Researcher: A glutamate on a helix sits at the centre of this site, flanked by a strand and an acidic loop. The target is a bacterial type II toxin-antitoxin system toxin of the RelE/ParE family: MRRPTEWTNEFYLEDDGTSPVEEFLGSLDLKTRARFCWSMEQLRLRNVQAQEPLVRHLEGELWELREESRTNIYRIIYFFFTGRRIVFLHGFQKKPKRRRARSLKLPDDGI

The starting binder is a nanobody: EVQLVESGGGLVQAGGSLRLSCAASGRTDSIKSVGWFRQAPGKERTFVARISDILPFTYYADSVKGRFTISRDNAKNTVYLQMNSLKPEDTAIYYCAATLPGSRSPDDRYWGQGTQVTVSS

This is the structural model for those sequences.
């Protein structure tokens, strides 16, 4: 039973009923997919109160839901809509910007 | 390698209900999602509802939200479309379609033959 103040999650659909977010999620390994589904539920529960690192504001009405694996960075773009709806638009994988530099310093213990 | 057969269409008065069935046969363990589409006379085929095996979600066109419910009986390899509060504009041939994993485009769907739904005022 849903309370009047409860937010809902929905995926944007193309005219033929396909969902870019569903296709994106389907392309991920099962662990990453499960983490995104959990994060979407956390966003639903926190709604407009959600903060970094879970989400980040982009511009205008657009927000991003953030997830990462060991070496991969993933994002799903969403916005808040009338009737307490959270609409997920599409997702993508970012290329890591962090350089893989080896440490130049030895441990303090000198092993 | 997948065949789909729709049934349950017919003539119904506005405000009435129908339940459509989409029975799948062949390589049914490879179906990724099953959807319903409809085509009114002289119009393009449009999306109605979809249920996915990959994600446990159902999806609906705005015009049918709250009135139609898609569901699945895996034991019978059958997907249902419960249509309530029918309106004359719901009159169309209803098609079910299946998408398989590894499909390269939406054109790789398997389609049934269609079942006529007519809603009289």
């Amino acid at each position: 039973m849903r309370r009047p103040t409860e937010w809902t999650n929905e995926f944007y659909l193309e005219d033929d009923g396909t969902s870019p977010v569903e296709e994106f999620l389907g392309s991920l390994d099962l662990k990453t997919r499960a983490r995104f589904c959990w994060s979407m539920e956390q966003l639903r529960l926190r709604n407009v109160q959600a903060q970094e690192p879970l989400v980040r504001h982009l511009e205008g009405e657009l927000w991003e839901l953030r997830e990462e694996s060991r070496t991969n960075i993933y994002r799903i773009i969403y916005f808040f809509f009338t009737g307490r709806r959270i609409v997920f638009l599409h997702g993508f994988q970012k290329k890591p910007k962090r350089r893989r530099a080896r440490s130049l310093k030895l441990p303090d213990d000198g092993i | 390698e997948v065949q789909l057969v729709e049934s349950g269409g017919g003539l119904v008065q506005a405000g009435g209900s129908l339940r459509l069935s989409c029975a799948a046969s062949g390589r049914t363990d490879s179906i990724k999602s099953v959807g319903w589409f409809r085509q009114a006379p002289g119009k393009e085929r449009t999306f109605v509802a979809r249920i996915s095996d990959i994600l446990p979600f159902t999806y609906y066109a705005d015009s049918v939200k709250g009135r139609f419910t898609i569901s699945r009986d895996n034991a019978k390899n059958t997907v249902y479309l419960q249509m309530n509060s029918l309106k004359p504009e719901d009159t169309a041939i209803y098609y079910c379609a299946a998408t398989l994993p590894g499909s390269r485009s939406p054109d790789d769907r398997y389609w049934g033959q269609g079942t006529q739904v007519t809603v009289s005022s």

How do they meet?

Modeller: Every structure and outcome here is a computed prediction, with nothing measured. Numbering is sequential along each chain. The target's Glu22 forms a salt bridge with the binder's Arg50 and hydrogen bonds with Ser52 and Tyr59, all in CDR2. That loop also covers the target's Phe11, Leu13, Leu25 and Arg33, while Arg109 in CDR3 pairs with the target's Asp16.

Researcher: In the binder's CDR2, Phe57 rests against the target's Phe11. What does Phe57Arg do?

Modeller: The mutant outperforms the start in silico and becomes the parent sequence. Arg57 holds no steady contact in this model, so the gain is unexplained, though a positive charge may suit this acidic site.

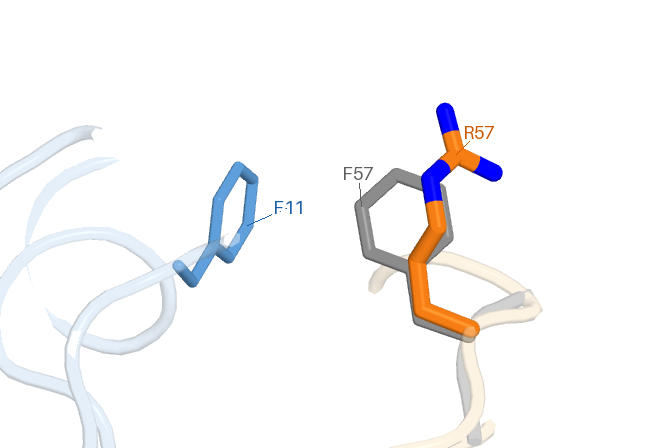
Phe57Arg beside the target's Phe11, with the old side chain gray, the new one orange and target residues blue. The close-ups each come from a single predicted structure, whose polar contacts are dashed; the discussion ignores those that don't recur across predictions.

Researcher: Tyr59 lies against the target's Phe11, Leu13 and Glu22, and hydrogen bonds to that glutamate. What about Tyr59Glu?

Modeller: The predicted effect is strongly negative, and no reliable binding pose emerges. Losing the ring and placing an acid beside Glu22 probably both hurt.

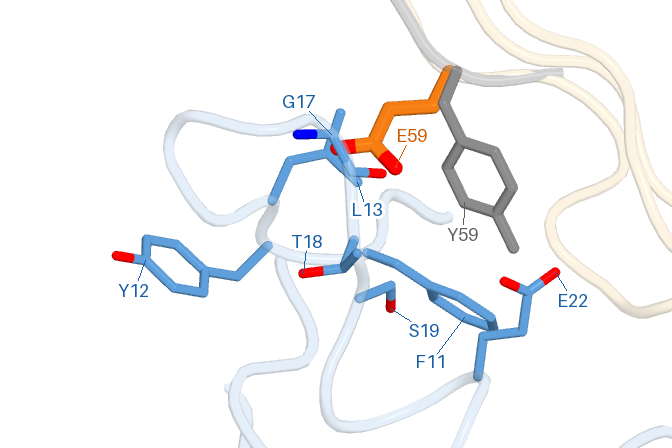
Tyr59Glu overlaid on the parent's pose, near the target's Phe11, Leu13 and Glu22.

Researcher: Pro101 in CDR3 has no lasting contact with the target. How does Pro101Ala fare?

Modeller: It scores above the parent sequence and is carried forward. Ala101 makes no steady contact either, and Arg109 loses its salt bridge to the target's Asp16, so the contacts offer no explanation. Removing proline may let the loop settle differently.

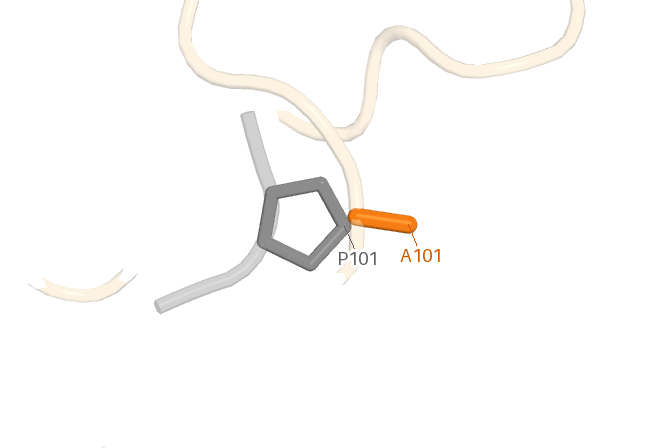
Pro101Ala, with no target residue close enough to draw.

Researcher: Besides pairing with Glu22, Arg50 hydrogen bonds to the backbone of the target's Gly17. Leu55 covers the target's Phe11, Leu25 and Arg33. What happens with Arg50Gly plus Leu55Gly?

Modeller: This is expected to be a much weaker binder, and it cannot be placed with confidence. A charge pair and a hydrophobic side chain disappear together, so their shares cannot be separated.

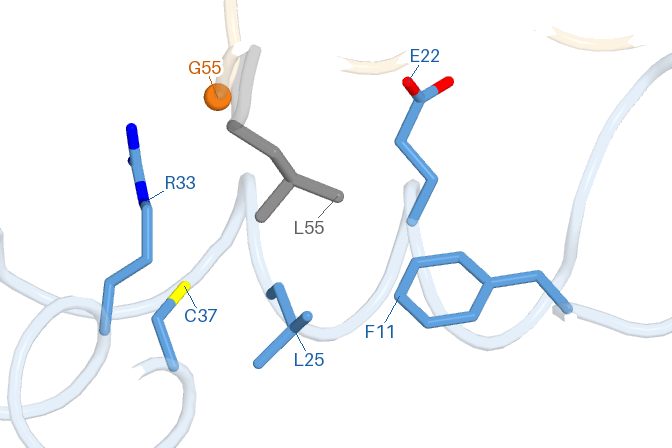
Leu55Gly overlaid on the parent's pose, near the target's Phe11, Leu25 and Arg33.

Researcher: Take Tyr59Trp, at the ring beside Glu22, with Arg104Asn, at a CDR3 position without steady contact.

Modeller: The mutant scores far below the parent sequence, with an uncertain pose. Tryptophan is bulkier and lacks the hydroxyl, which could spoil the fit, but the loss of Arg104 may contribute.

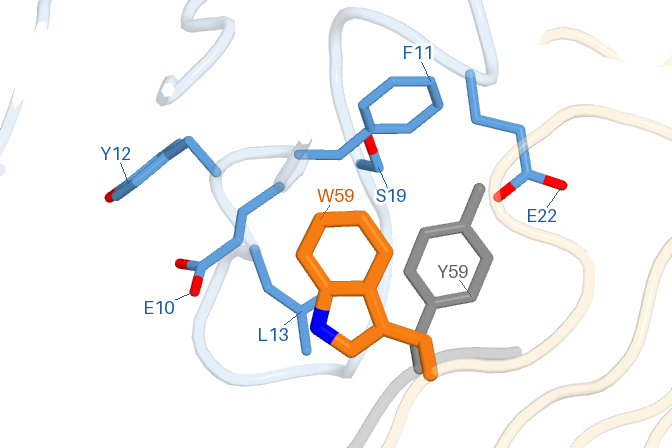
Tyr59Trp near the target's Phe11, Leu13 and Glu22.

Researcher: Tyr59Phe removes only the hydroxyl that bonds to Glu22. What follows?

Modeller: It underperforms in silico. The ring still meets the target's Phe11, Leu13 and Glu22, Leu55 reaches Glu22, and Arg109 regains its salt bridge with Asp16. The missing hydrogen bond apparently outweighs those additions.

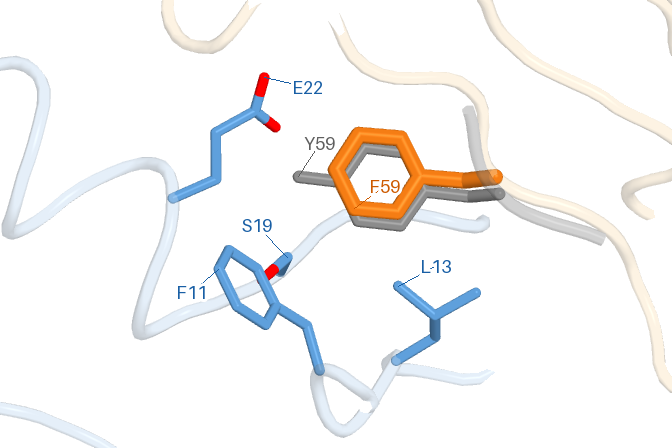
Tyr59Phe among the target's Phe11, Leu13, Ser19 and Glu22.

Researcher: Ser52 also hydrogen bonds to Glu22. And Ser52Gly?

Modeller: The predicted effect is large and negative, leaving no dependable pose. Glycine removes a donor to the carboxylate and may also loosen CDR2.

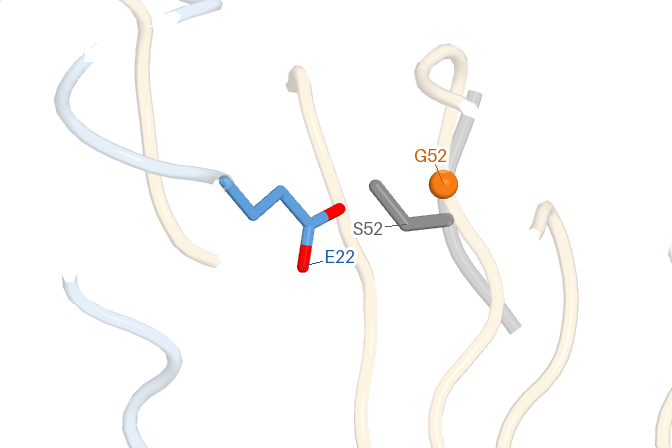
Ser52Gly beside the target's Glu22.

Researcher: Ile54 in CDR2 leans on Glu22, and its backbone hydrogen bonds to the target's Arg33. How does Ile54Leu compare?

Modeller: It scores well below the parent sequence, and its placement is unresolved. Both side chains are equally large and similarly hydrophobic, so shape is the likely cause: isoleucine branches next to the backbone and may hold this turn in place.

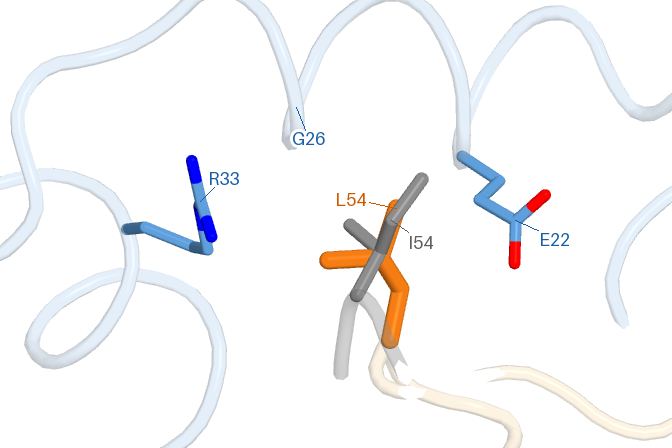
Ile54Leu overlaid on the parent's pose, near the target's Glu22, Gly26 and Arg33.

Researcher: In CDR3, Ser105 has no steady contact and Pro106 only grazes the target's Asp16. What about Ser105Ala with Pro106Ser?

Modeller: The pair is expected to give a stronger binder, and this mutant becomes the parent sequence. Ala105 now sits against the target's Thr18, while Ser106 still just brushes Asp16. The small nonpolar contact or a freer backbone could help, but neither mutation is isolated.

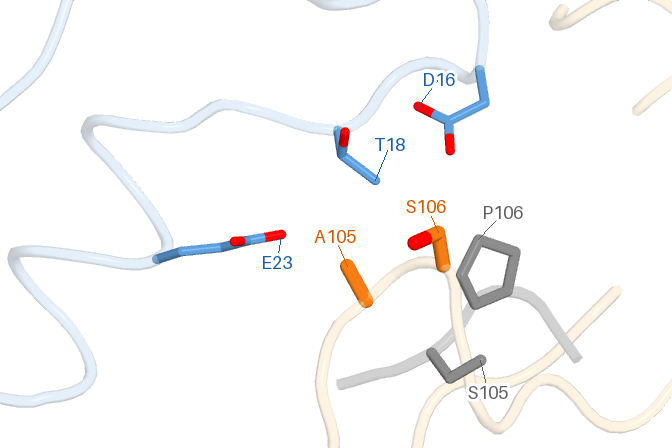
Ser105Ala and Pro106Ser near the target's Asp16, Thr18 and Glu23.

Researcher: Tyr59 still bonds to Glu22 in this parent sequence. What does Tyr59Phe do here?

Modeller: It underperforms by a wide margin in silico. The ring keeps its neighbours, Leu55 reaches Glu22, and the framework's Lys65 forms a salt bridge with the target's Glu10. Again, nothing seems to replace the hydroxyl, though the contacts do not explain the larger drop.

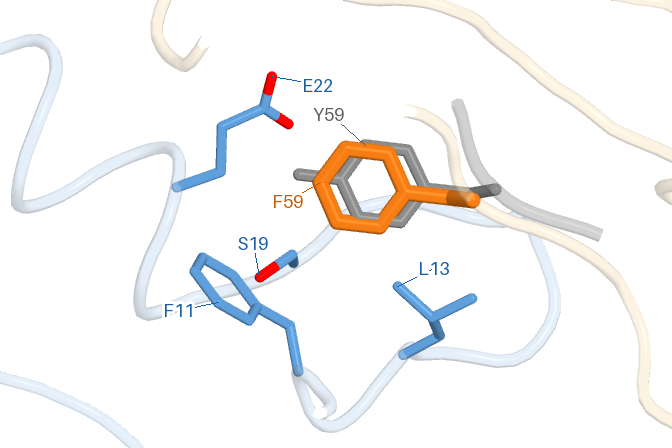
Tyr59Phe with the target's Phe11, Leu13, Ser19 and Glu22.

Researcher: Lys32 in CDR1 makes no steady contact. Suppose Lys32Phe accompanies Ile54Leu, at the position touching Glu22 and Arg33.

Modeller: The predicted effect is heavily negative, and the pose shifts. Phe32 meets the target's Glu22, Gly26 and Arg33, and the binder's Gly102 forms a backbone hydrogen bond with Gly26. Leu54 loses the backbone bond to Arg33 and takes over Phe11, Leu25 and Arg33 from Leu55. The new contacts seem to displace a better arrangement.

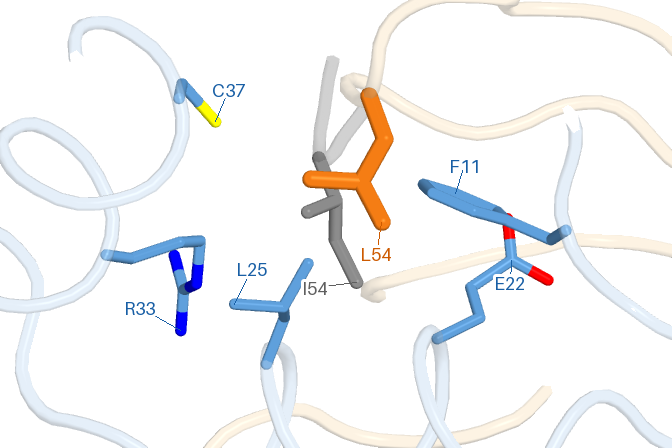
Ile54Leu near the target's Phe11, Glu22, Leu25 and Arg33, with the old binder overlaid on the new pose.

Researcher: What if Ser52Pro replaces the serine that bonds to Glu22?

Modeller: That mutant scores far below the parent sequence. Pro52 touches Glu22 but cannot donate a hydrogen bond. Leu55 gains contact with Glu22, Ile54 loses it, and both let go of Arg33. Like glycine, proline probably costs both the bond and the loop's shape.

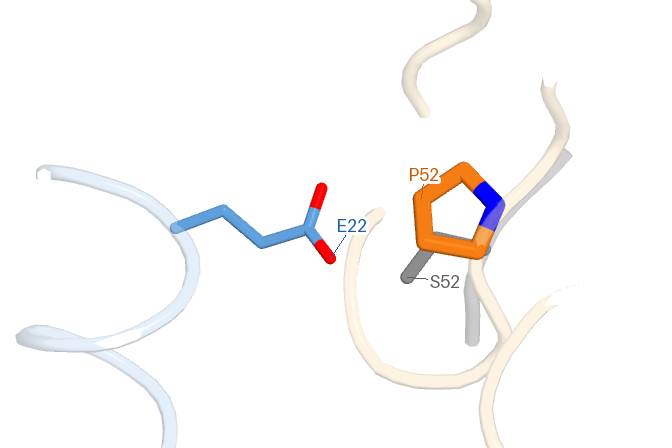
Ser52Pro next to the target's Glu22.

Researcher: And Lys32Phe alone, replacing that unengaged lysine?

Modeller: A much weaker binder is expected. Phe32 lies against the target's Glu22 and Gly26. Ile54 trades Glu22 for Leu25, and both Ile54 and Leu55 lose Arg33. The ring seems to crowd CDR2 out of position, and removing a positive charge near an acid may add to the cost.

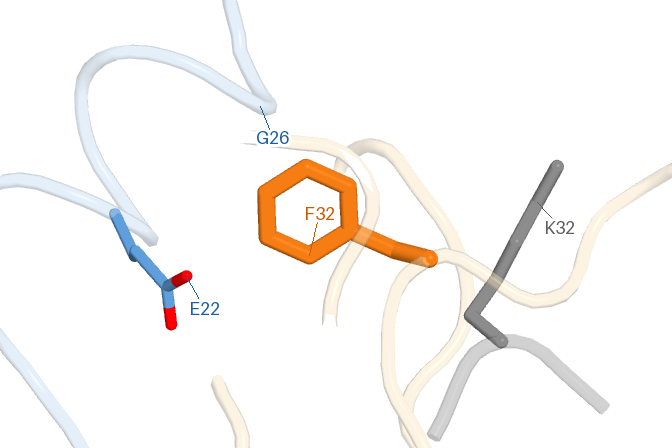
Lys32Phe beside the target's Glu22 and Gly26.

Researcher: Consider Ser52Lys with Leu55Arg, changing a donor to Glu22 and the leucine over Phe11, Leu25 and Arg33.

Modeller: It underperforms badly in silico, with no trustworthy pose. Lysine may be too long for serine's place despite its charge, and arginine would face a hydrophobic patch and the positive Arg33. Either could be responsible.

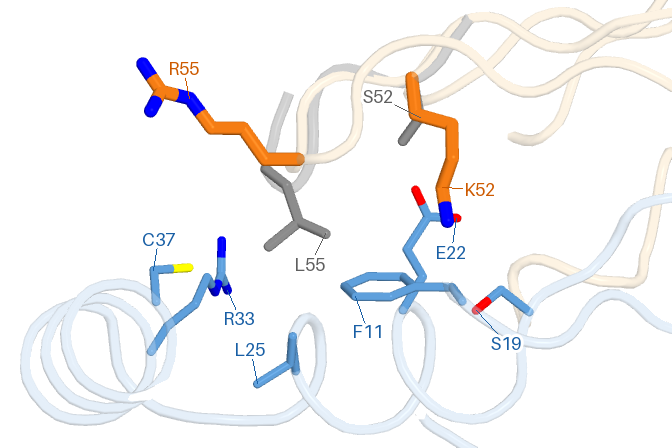
Ser52Lys and Leu55Arg overlaid on the parent's pose, near the target's Phe11, Glu22, Leu25 and Arg33.

Researcher: How about Tyr59Phe, at the Glu22 contact, with Asp107Glu, at a CDR3 residue lacking steady contact?

Modeller: The predicted effect is negative. Phe59 keeps the ring contacts, Leu55 reaches Glu22, and Glu107 engages nothing consistently. The lost hydrogen bond is the likeliest cause, given how Tyr59Phe fares alone.

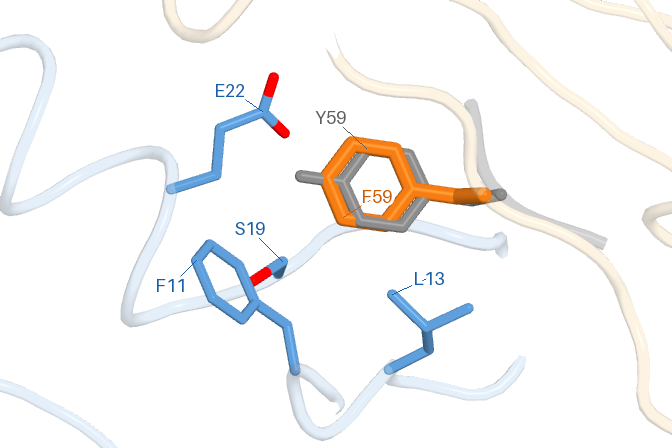
Tyr59Phe close to the target's Phe11, Leu13, Ser19 and Glu22.

Researcher: Asp108 in CDR3 has no steady partner either. What about Asp108Ala with Tyr59Phe?

Modeller: This mutant scores below the parent sequence. Ala108 stays unengaged, and Phe59 now touches the target's Leu13 and Ser19, leaving Phe11 and Glu22. Ile54 and Leu55 release Arg33 and pick up Leu25 and Glu22 respectively. The binder's Arg104 gains a salt bridge with the target's Glu14, while Arg109 loses a hydrogen bond to the Asp16 backbone. The new pairing apparently cannot offset the disturbed CDR2.

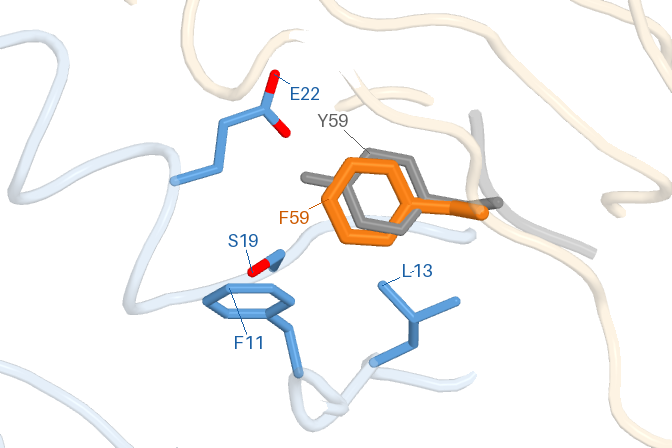
Tyr59Phe, with the target's Phe11, Leu13, Ser19 and Glu22 drawn.

Researcher: Ser103 in CDR3 has no persistent target contact. What does Ser103Glu do?

Modeller: The predicted effect is neutral, and the parent sequence stays. Glu103 makes no steady contact either, so its charge probably lies clear of the target's acids.

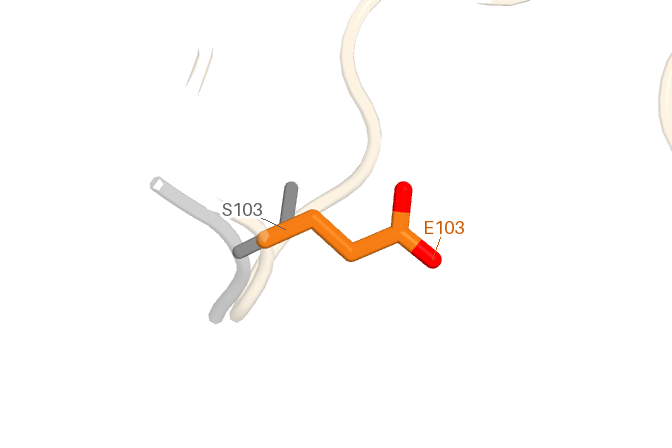
Ser103Glu, with no target residue near enough to show.

Researcher: Which design comes out best overall?

Modeller: The one carrying Phe57Arg, Pro101Ala, Ser105Ala and Pro106Ser, which far outperforms the start in silico: EVQLVESGGGLVQAGGSLRLSCAASGRTDSIKSVGWFRQAPGKERTFVARISDILPRTYYADSVKGRFTISRDNAKNTVYLQMNSLKPEDTAIYYCAATLAGSRASDDRYWGQGTQVTVSS

Its interface is confidently predicted. Here Arg57 touches the target's Phe11 and hydrogen bonds to the Asn9 backbone, while Arg109 holds the target's Asp16 by a salt bridge and a backbone hydrogen bond.

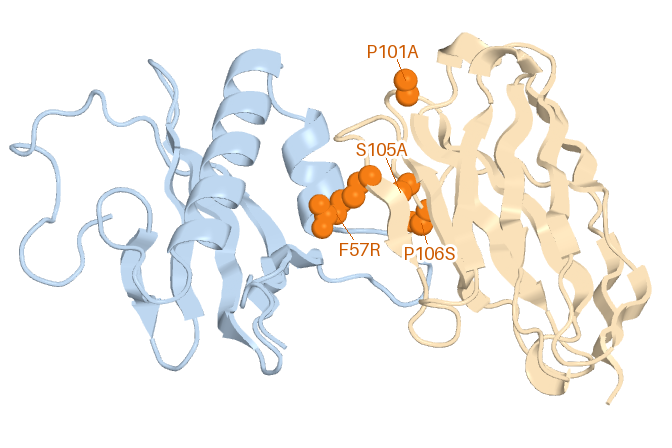
The final complex, with the target pale blue, the binder pale orange and side chains differing from the start as orange spheres.

Researcher: So what does this target want from a binder?

Modeller: The predictions favor a CDR2 fitted around the target's Glu22, with arginine at binder position 50 for charge, a small serine donor at 52, and tyrosine at 59 for both ring and hydroxyl. They favor isoleucine at 54, with its backbone bonded to the target's Arg33, and hydrophobic leucine at 55 over Phe11 and Leu25, although positions 50 and 55 change only in double mutants. At the edge, arginine suits 57, and framework Phe47 and CDR3's Arg109 meet the Asp16 loop. CDR3 is more forgiving, doing better with small residues in place of its prolines and alanine facing Thr18.

The predictions argue against removing a donor to Glu22, placing an acid beside it, or putting a ring at 32 that adds contacts while pulling CDR2 away from Arg33.